# Side-chain replacements in a minibinder for an antitoxin domain protein

The target was an antitoxin Xre/MbcA/ParS-like toxin-binding domain-containing protein. Its binding site combined aromatic and aliphatic side chains with scattered charges, spread over loops, strands and helices.

Target sequence: MKPNWAYVWEYTYPDTEDRTSTFFPLTVSEFVSYIGFAPEEVDARALEETKVDRNVVPLKDPFVKHAPTMPSFVAPSDTELREMWRAHRDPEVRRLILEIVMLRKSLVKIMDWWETWDRNAKDKGELGGPLGPFHRLLHLLRDEMRRAGMY

Starting minibinder, 72 residues: SSRVLNALRRIMRRLEAMLHAAKRAGASPEVVRFLEREVQETEYNIVEAAKNPGFKRRMARILGIPLSDDDQ

Computed backbone of the complex, before any changes:
Amino acid sequence: MKPNWAYVWEYTYPDTEDRTSTFFPLTVSEFVSYIGFAPEEVDARALEETKVDRNVVPLKDPFVKHAPTMPSFVAPSDTELREMWRAHRDPEVRRLILEIVMLRKSLVKIMDWWETWDRNAKDKGELGGPLGPFHRLLHLLRDEMRRAGMY
Amino acid sequence: SSRVLNALRRIMRRLEAMLHAAKRAGASPEVVRFLEREVQETEYNIVEAAKNPGFKRRMARILGIPLSDDDQ
Repeated sequence: MKPNWAYVWEYTYPDTEDRTSTFFPLTVSEFVSYIGFAPEEVDARALEETKVDRNVVPLKDPFVKHAPTMPSFVAPSDTELREMWRAHRDPEVRRLILEIVMLRKSLVKIMDWWETWDRNAKDKGELGGPLGPFHRLLHLLRDEMRRAGMY
Repeated sequence: SSRVLNALRRIMRRLEAMLHAAKRAGASPEVVRFLEREVQETEYNIVEAAKNPGFKRRMARILGIPLSDDDQ
């Protein structure tokens, strides 16, 4: 089997002076797909010392992995949590209920912060617009609140 | 050519610019690490979306971009 070499790439976009590099070793094909320019357009240089064989070391999601698979469940409603509190005098059960309540309050606080910042910064897209990291955070918050039964 | 890949590349360009500016301004290690993680995640997403049509569709949904026939 022929090796499929991947490298960390240094590059500079045509409209900036900042020299930067990829975080992962990428094959030429992966780099071209990533950068959206021809390598010569970005003064690209493959760092030979970083090479790995893609056939041996796959590109891995930095967050996937080693965590156990979460079984399917339905998040308890606030009403169910109150019922569980009344039904269970065990301090450890009550401690878990309180933790869930506090985590839900924290999600509400983060959403309130997001809405306040969005409202106050509506001039000129300072926050990166609808495709930026700020609005990506909104989508993540909504998904988590929905999973947690808060909608 | 792909709207999804181009949107992800625009996000990457802005994140890289923010990271460089934060480093030049002497931002705290916590801010720099946050931006580095966002850069790492976005790099992975671009490379994976280029290879994997299902992953590309998930990115389109997250980004609010309508899928075209070319994105399938």

The binder's first helix lay along the target's Tyr13, Asp15, Asp18 and Tyr34, while its second covered Phe23, Phe24 and the loop from Leu59 to Phe63. Every structure and binding effect described here came from computation, not experiment.

Trial 1. The variant with glutamine in place of Glu16 and methionine in place of Gln40 showed better predicted binding. Gln16 kept a hydrogen bond to target Tyr11 but lost one to Tyr13. Gln40 had touched only target Phe23, whereas Met40 also reached Phe24 and Pro62, plausibly a better match for that nonpolar patch. Both replacements were carried forward.

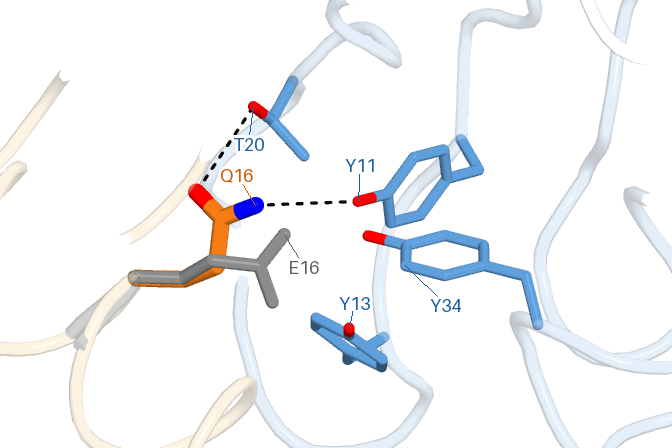
Glutamine (orange) in place of Glu16 (gray), with target Tyr11, Tyr13, Thr20 and Tyr34 in blue. Only one of the repeated predictions is pictured each time, with dashes for its possible hydrogen bonds; the text follows the consensus of the predictions, so the two can differ.

Trial 2. Applied to the running best, alanine in place of Arg14 and glutamine in place of Asn45 disfavored modelled binding. Arg14 had formed a salt bridge and a backbone hydrogen bond with target Glu126 and rested against Leu127. Alanine kept none of this, the likelier cause, since position 45 made no lasting contact either way.

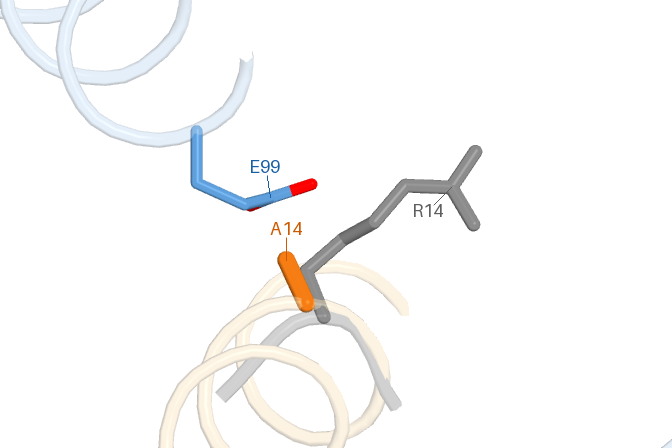
Alanine in place of Arg14, with target Glu99.

Trial 3. With tyrosine in place of Arg9 and lysine in place of Arg13, the target was expected to be held far more weakly. Arg9 had hydrogen-bonded to the backbone of target Ser33, and Arg13 had paired with Asp15. The variant could not be placed reliably, so its contacts were unknown.

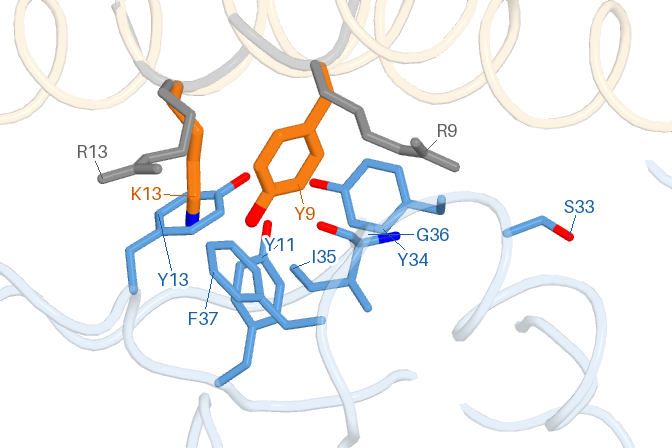
Tyrosine in place of Arg9 and lysine in place of Arg13, overlaid on the earlier pose near target Tyr13 and Ser33.

Trial 4. For predicted binding, isoleucine in place of Ser28 with tyrosine in place of Glu43 was severely detrimental. No dependable complex emerged. Ser28 had sat in a loop without steady contact, but Glu43 had hydrogen-bonded to the backbone of target Phe23 and Phe24, an arrangement a bulky ring probably could not reproduce.

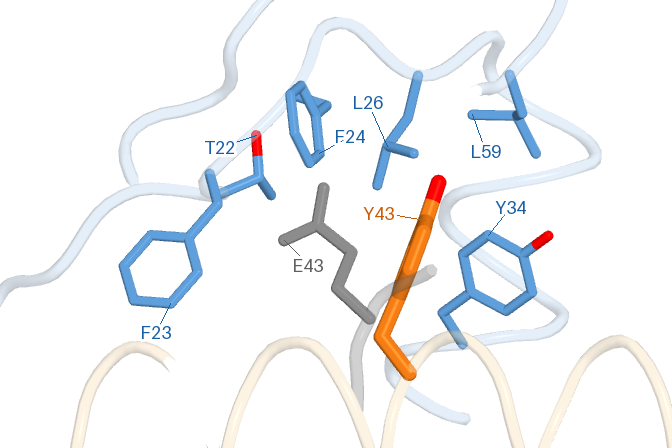
Tyrosine in place of Glu43, with target Thr22, Phe23, Phe24 and Tyr34.

Trial 5. When glutamate was introduced in place of both Gln16 and Ala21, computed binding declined sharply. Glu16 regained its hydrogen bond to target Tyr13, while position 21 lost a faint touch on Trp113 and binder Val39 left target Phe23. Added negative charge near the target's acidic residues may have outweighed the restored bond.

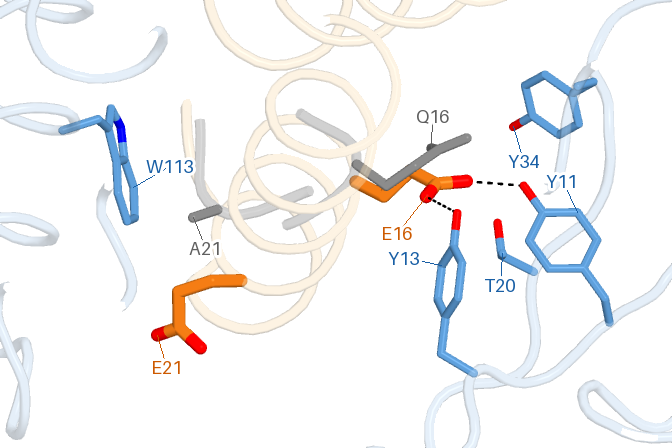
Glutamate in place of Gln16 and Ala21, with target Tyr11, Tyr13 and Trp113.

Trial 6. The variant with alanine in place of Arg13 and aspartate in place of Tyr44 showed far poorer predicted binding, with no trustworthy placement. Arg13 had bridged to target Asp15, and Tyr44 had spanned Phe24 and Leu59 through Pro62. Alanine cannot form a salt bridge, and a short acid seemed ill-suited to replace a ring beside target Asp61.

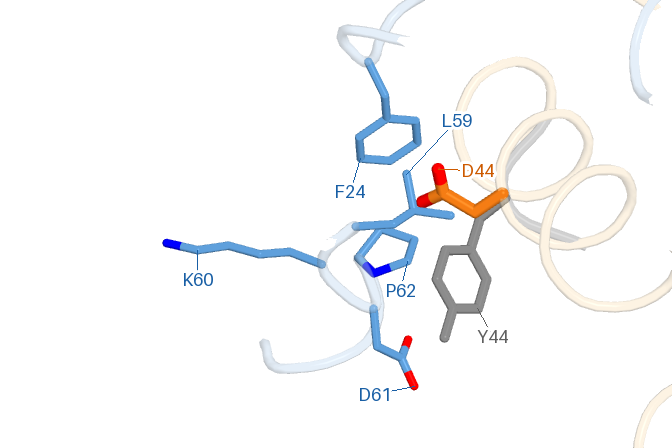
Aspartate in place of Tyr44, overlaid on the earlier pose near target Phe24 and Leu59 through Pro62.

Trial 7. Applied to the running best, phenylalanine in place of Arg9 and histidine in place of Arg14 strongly disfavored modelled binding. The binder's position became uncertain. The arginines had reached the backbone of target Ser33 and Glu126, respectively, and the shorter rings presumably lacked their reach and charge.

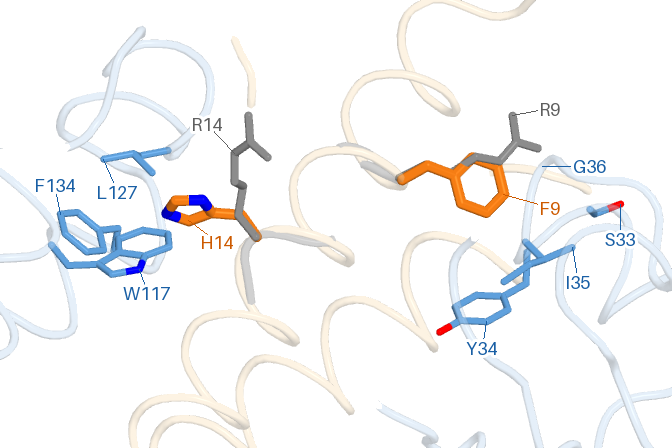
Phenylalanine in place of Arg9 and histidine in place of Arg14, overlaid on the earlier pose near target Ser33 and Leu127.

Trial 8. With isoleucine in place of Ala21 and glutamine in place of Met40, the predicted hold on the target was weaker. Ile21 settled against target Trp113, but Gln40 gave up Phe24 and Pro62, and binder His20 and Val39 also lost contacts. The new packing apparently did not cover those losses.

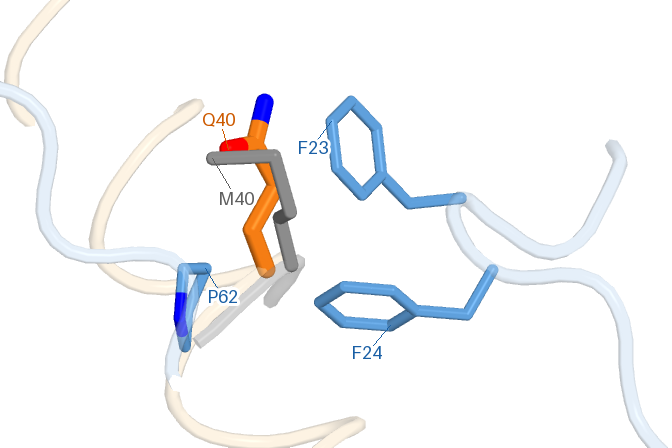
Glutamine in place of Met40, with target Phe23, Phe24 and Pro62.

Trial 9. For computed binding, alanine in place of Met18 with arginine in place of Ala50 was detrimental. Arg50 gained a hydrogen bond to target Ser29 and leaned on Ser33, but Met18's nonpolar contacts with Trp117 and Phe134 vanished. The binder also shifted, breaking its Arg14 salt bridge to target Glu126. Either replacement could have been responsible.

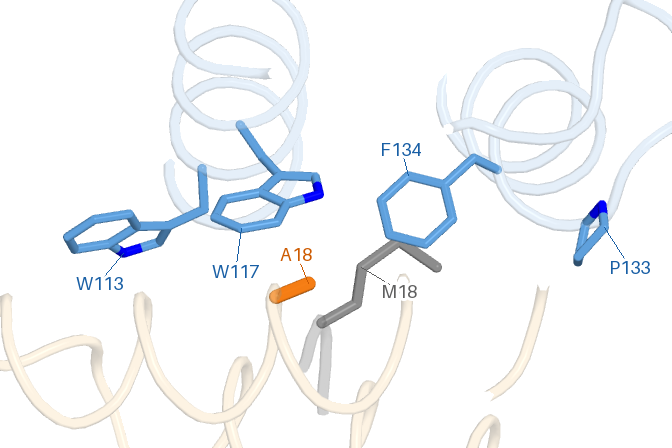
Alanine in place of Met18, with target Trp113, Trp117, Pro133 and Phe134.

Trial 10. When glutamine was introduced in place of both Ala21 and Glu38, predicted binding improved. The contacts did not explain why: neither glutamine touched the target steadily, and Glu38's salt bridge to target Arg136 was gone. The binder moved, its Arg14 losing a hydrogen bond to target Glu126 and its Phe34 leaving Leu137. Both replacements joined the running best.

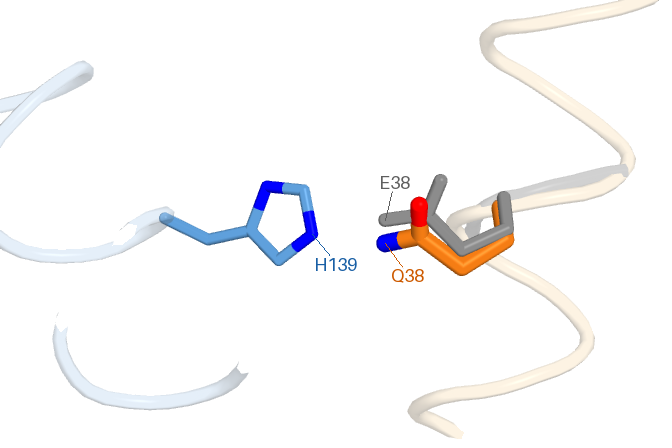
Glutamine in place of Glu38, with target His139.

Trial 11. The variant with proline in place of Gln16 and tyrosine in place of Phe34 showed much poorer modelled binding. As the binder shifted, position 16 left target Tyr13 and merely grazed Thr20, while position 34 lost target Leu131 and Arg136. Proline, lacking a backbone amide hydrogen, may also have disturbed the first helix.

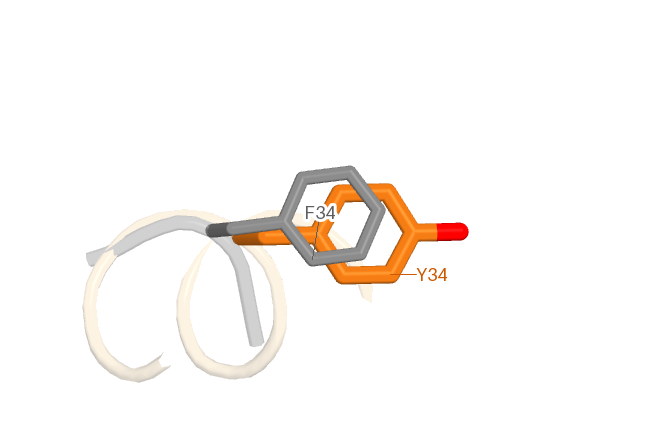
Tyrosine in place of binder Phe34, with no target residue close enough to draw.

Trial 12. Applied to the running best, leucine in place of Met12 and glutamine in place of Met40 heavily disfavored predicted binding. Leu12 kept target Tyr34 but lost Tyr13, and binder Arg13 lost its backbone hydrogen bond to that residue. Gln40 again retreated to target Phe23 alone, so both helices probably suffered.

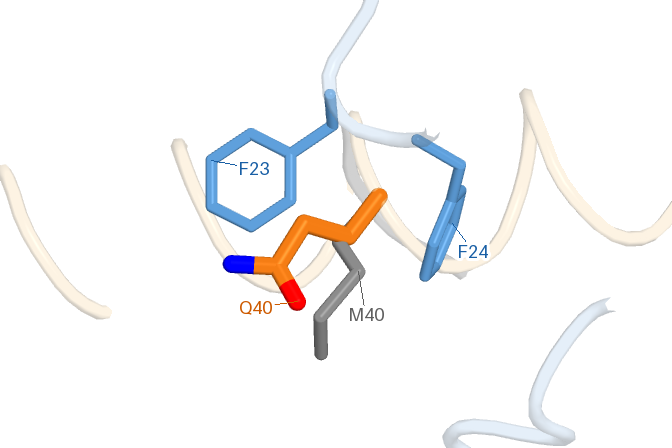
Glutamine in place of Met40, with target Phe23 and Phe24.

Trial 13. With lysine in place of Glu43 and tryptophan in place of Tyr44, the target was expected to be held much more loosely. No reliable structure resulted. Lysine cannot accept the hydrogen bonds Glu43 took from the target backbone, and tryptophan may have crowded the loop where Tyr44 had lain.

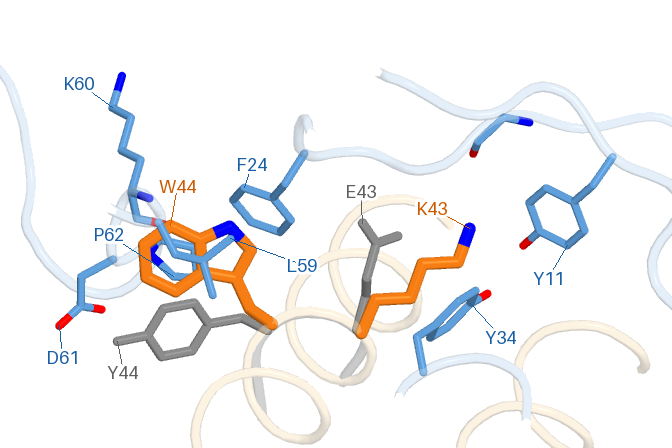
Lysine in place of Glu43 and tryptophan in place of Tyr44, overlaid on the earlier pose near target Phe24, Tyr34 and Pro62.

Trial 14. For modelled binding, phenylalanine in place of both Tyr44 and Val47 was highly detrimental, leaving the placement unresolved. Val47 had nestled among target Leu26, Glu30 and Leu59, where a ring might not fit, though losing the hydroxyl of binder Tyr44 could also have mattered.

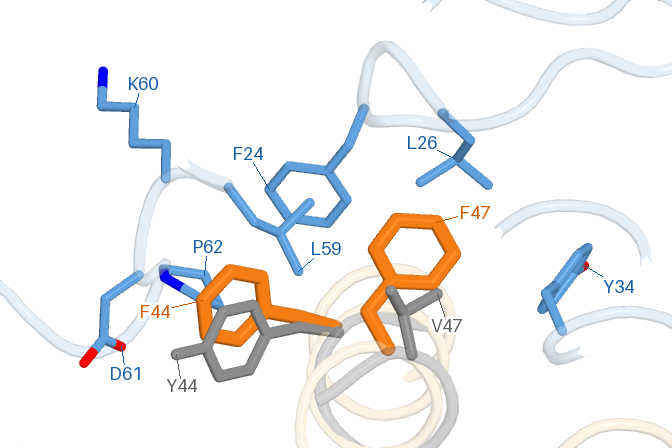
Phenylalanine in place of Tyr44 and Val47, overlaid on the earlier pose near target Phe24, Leu26 and Leu59.

Trial 15. When leucine in place of Met12 and arginine in place of His20 entered the running best, computed binding declined. Arg20 turned a hydrogen bond with target Asp18 into a salt bridge but left Thr16. Leu12 again lost target Tyr13, as did Arg13's backbone hydrogen bond, hinting that unbranched methionine suited this spot better.

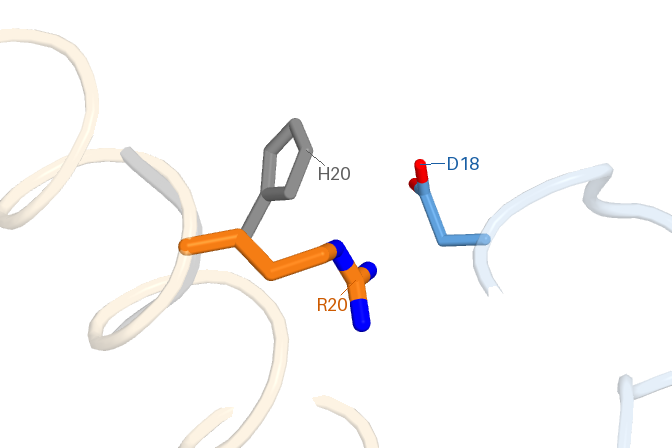
Arginine in place of His20, with target Asp18.

Trial 16. The variant with valine in place of Gln16 and tyrosine in place of Ile46 showed essentially unchanged predicted binding. Tyr46 stayed against target Tyr34 and added hydrogen bonds to Ser33. Val16 traded target Tyr13 for Thr20, and binder Met12 and Arg13 also lost Tyr13 contacts. Gains and losses perhaps cancelled, and neither replacement was kept.

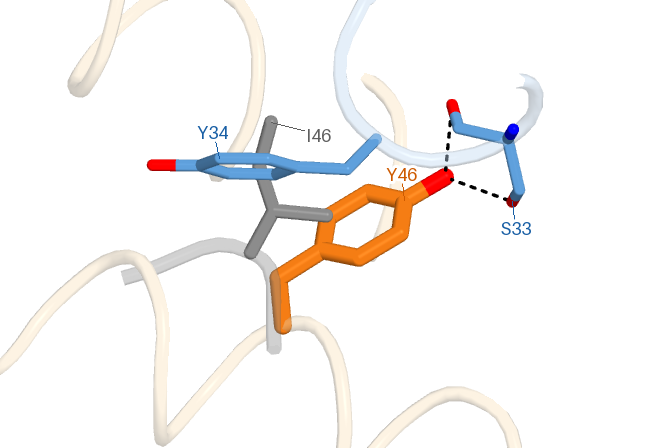
Tyrosine in place of Ile46, with target Ser33 and Tyr34.

Trial 17. Applied to the running best, phenylalanine in place of Met12 and asparagine in place of Glu43 greatly disfavored modelled binding. No credible arrangement was found. Shorter, neutral asparagine may have missed the backbone of target Phe23 and Phe24, while a rigid ring may have fitted poorly against Tyr13 and Tyr34.

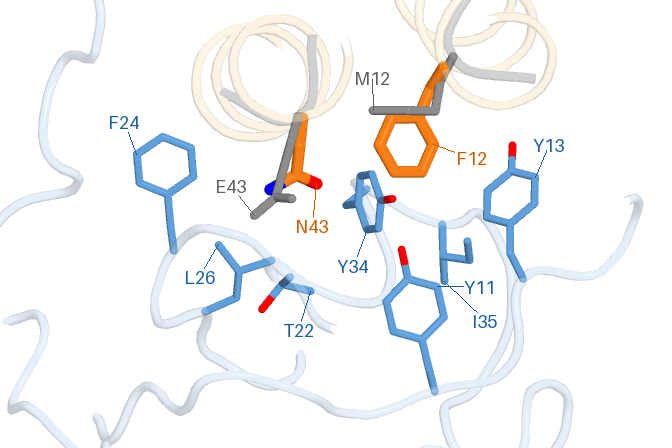
Phenylalanine in place of Met12 and asparagine in place of Glu43, overlaid on the earlier pose near target Tyr13, Phe24 and Tyr34.

Trial 18. With arginine in place of both Gln38 and Glu43, the predicted hold was far weaker, and the binder's placement was doubtful. Gln38 had no lasting contact to lose, so suspicion fell mainly on position 43, where a large cation displaced the carboxylate that had engaged the target backbone.

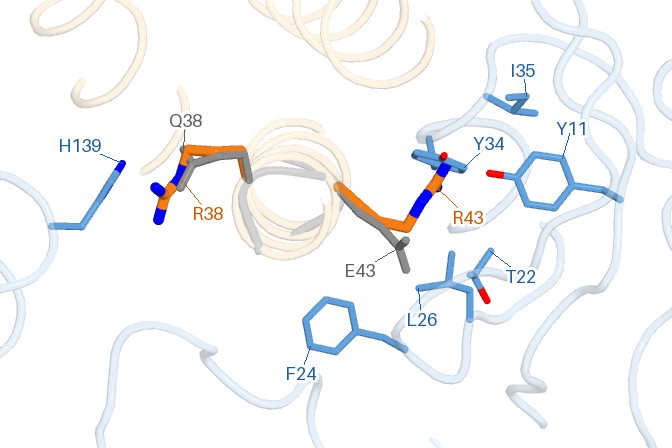
Arginine in place of Gln38 and Glu43, overlaid on the earlier pose near target Thr22, Phe24 and His139.

The best design came from trial 10. It carried Gln16, Gln21, Gln38 and Met40, and its predicted binding was far better than that of the start, with a confidently modelled interface.

Final sequence: SSRVLNALRRIMRRLQAMLHQAKRAGASPEVVRFLERQVMETEYNIVEAAKNPGFKRRMARILGIPLSDDDQ

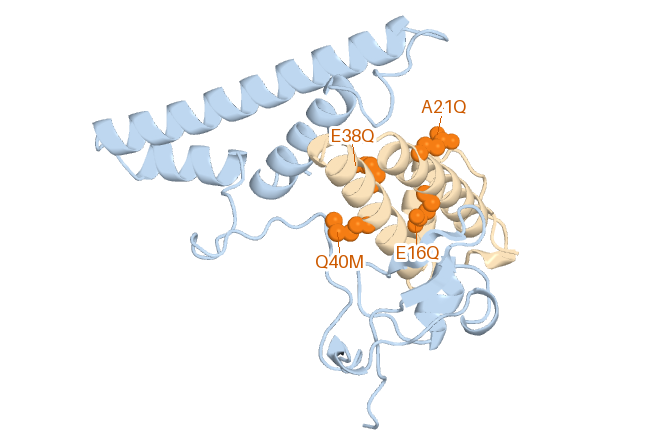
The final complex, with the target pale blue, the binder pale orange and the replaced side chains as orange spheres.

On the binder's second helix, the predictions favored glutamate at 43 to engage the backbone of target Phe23 and Phe24, methionine at 40 to cover their rings and Pro62, tyrosine at 44 along the Leu59 to Phe63 loop, and compact valine at 47. On the first helix, they favored methionine at 12 against target Tyr13 and Tyr34, arginines at 9 and 13 for Ser33 and Asp15, and histidine at 20 beside Asp18. Neutral glutamines were preferred at binder positions 16, 21 and 38, though the last two made no steady contact.

Because replacements came in pairs, each preference was an inference. The predictions argued most consistently against replacing binder Glu43 or Tyr44, and also against rings at 9, leucine at 12, proline at 16, glutamine at 40, and giving up nonpolar packing for an extra hydrogen bond or salt bridge.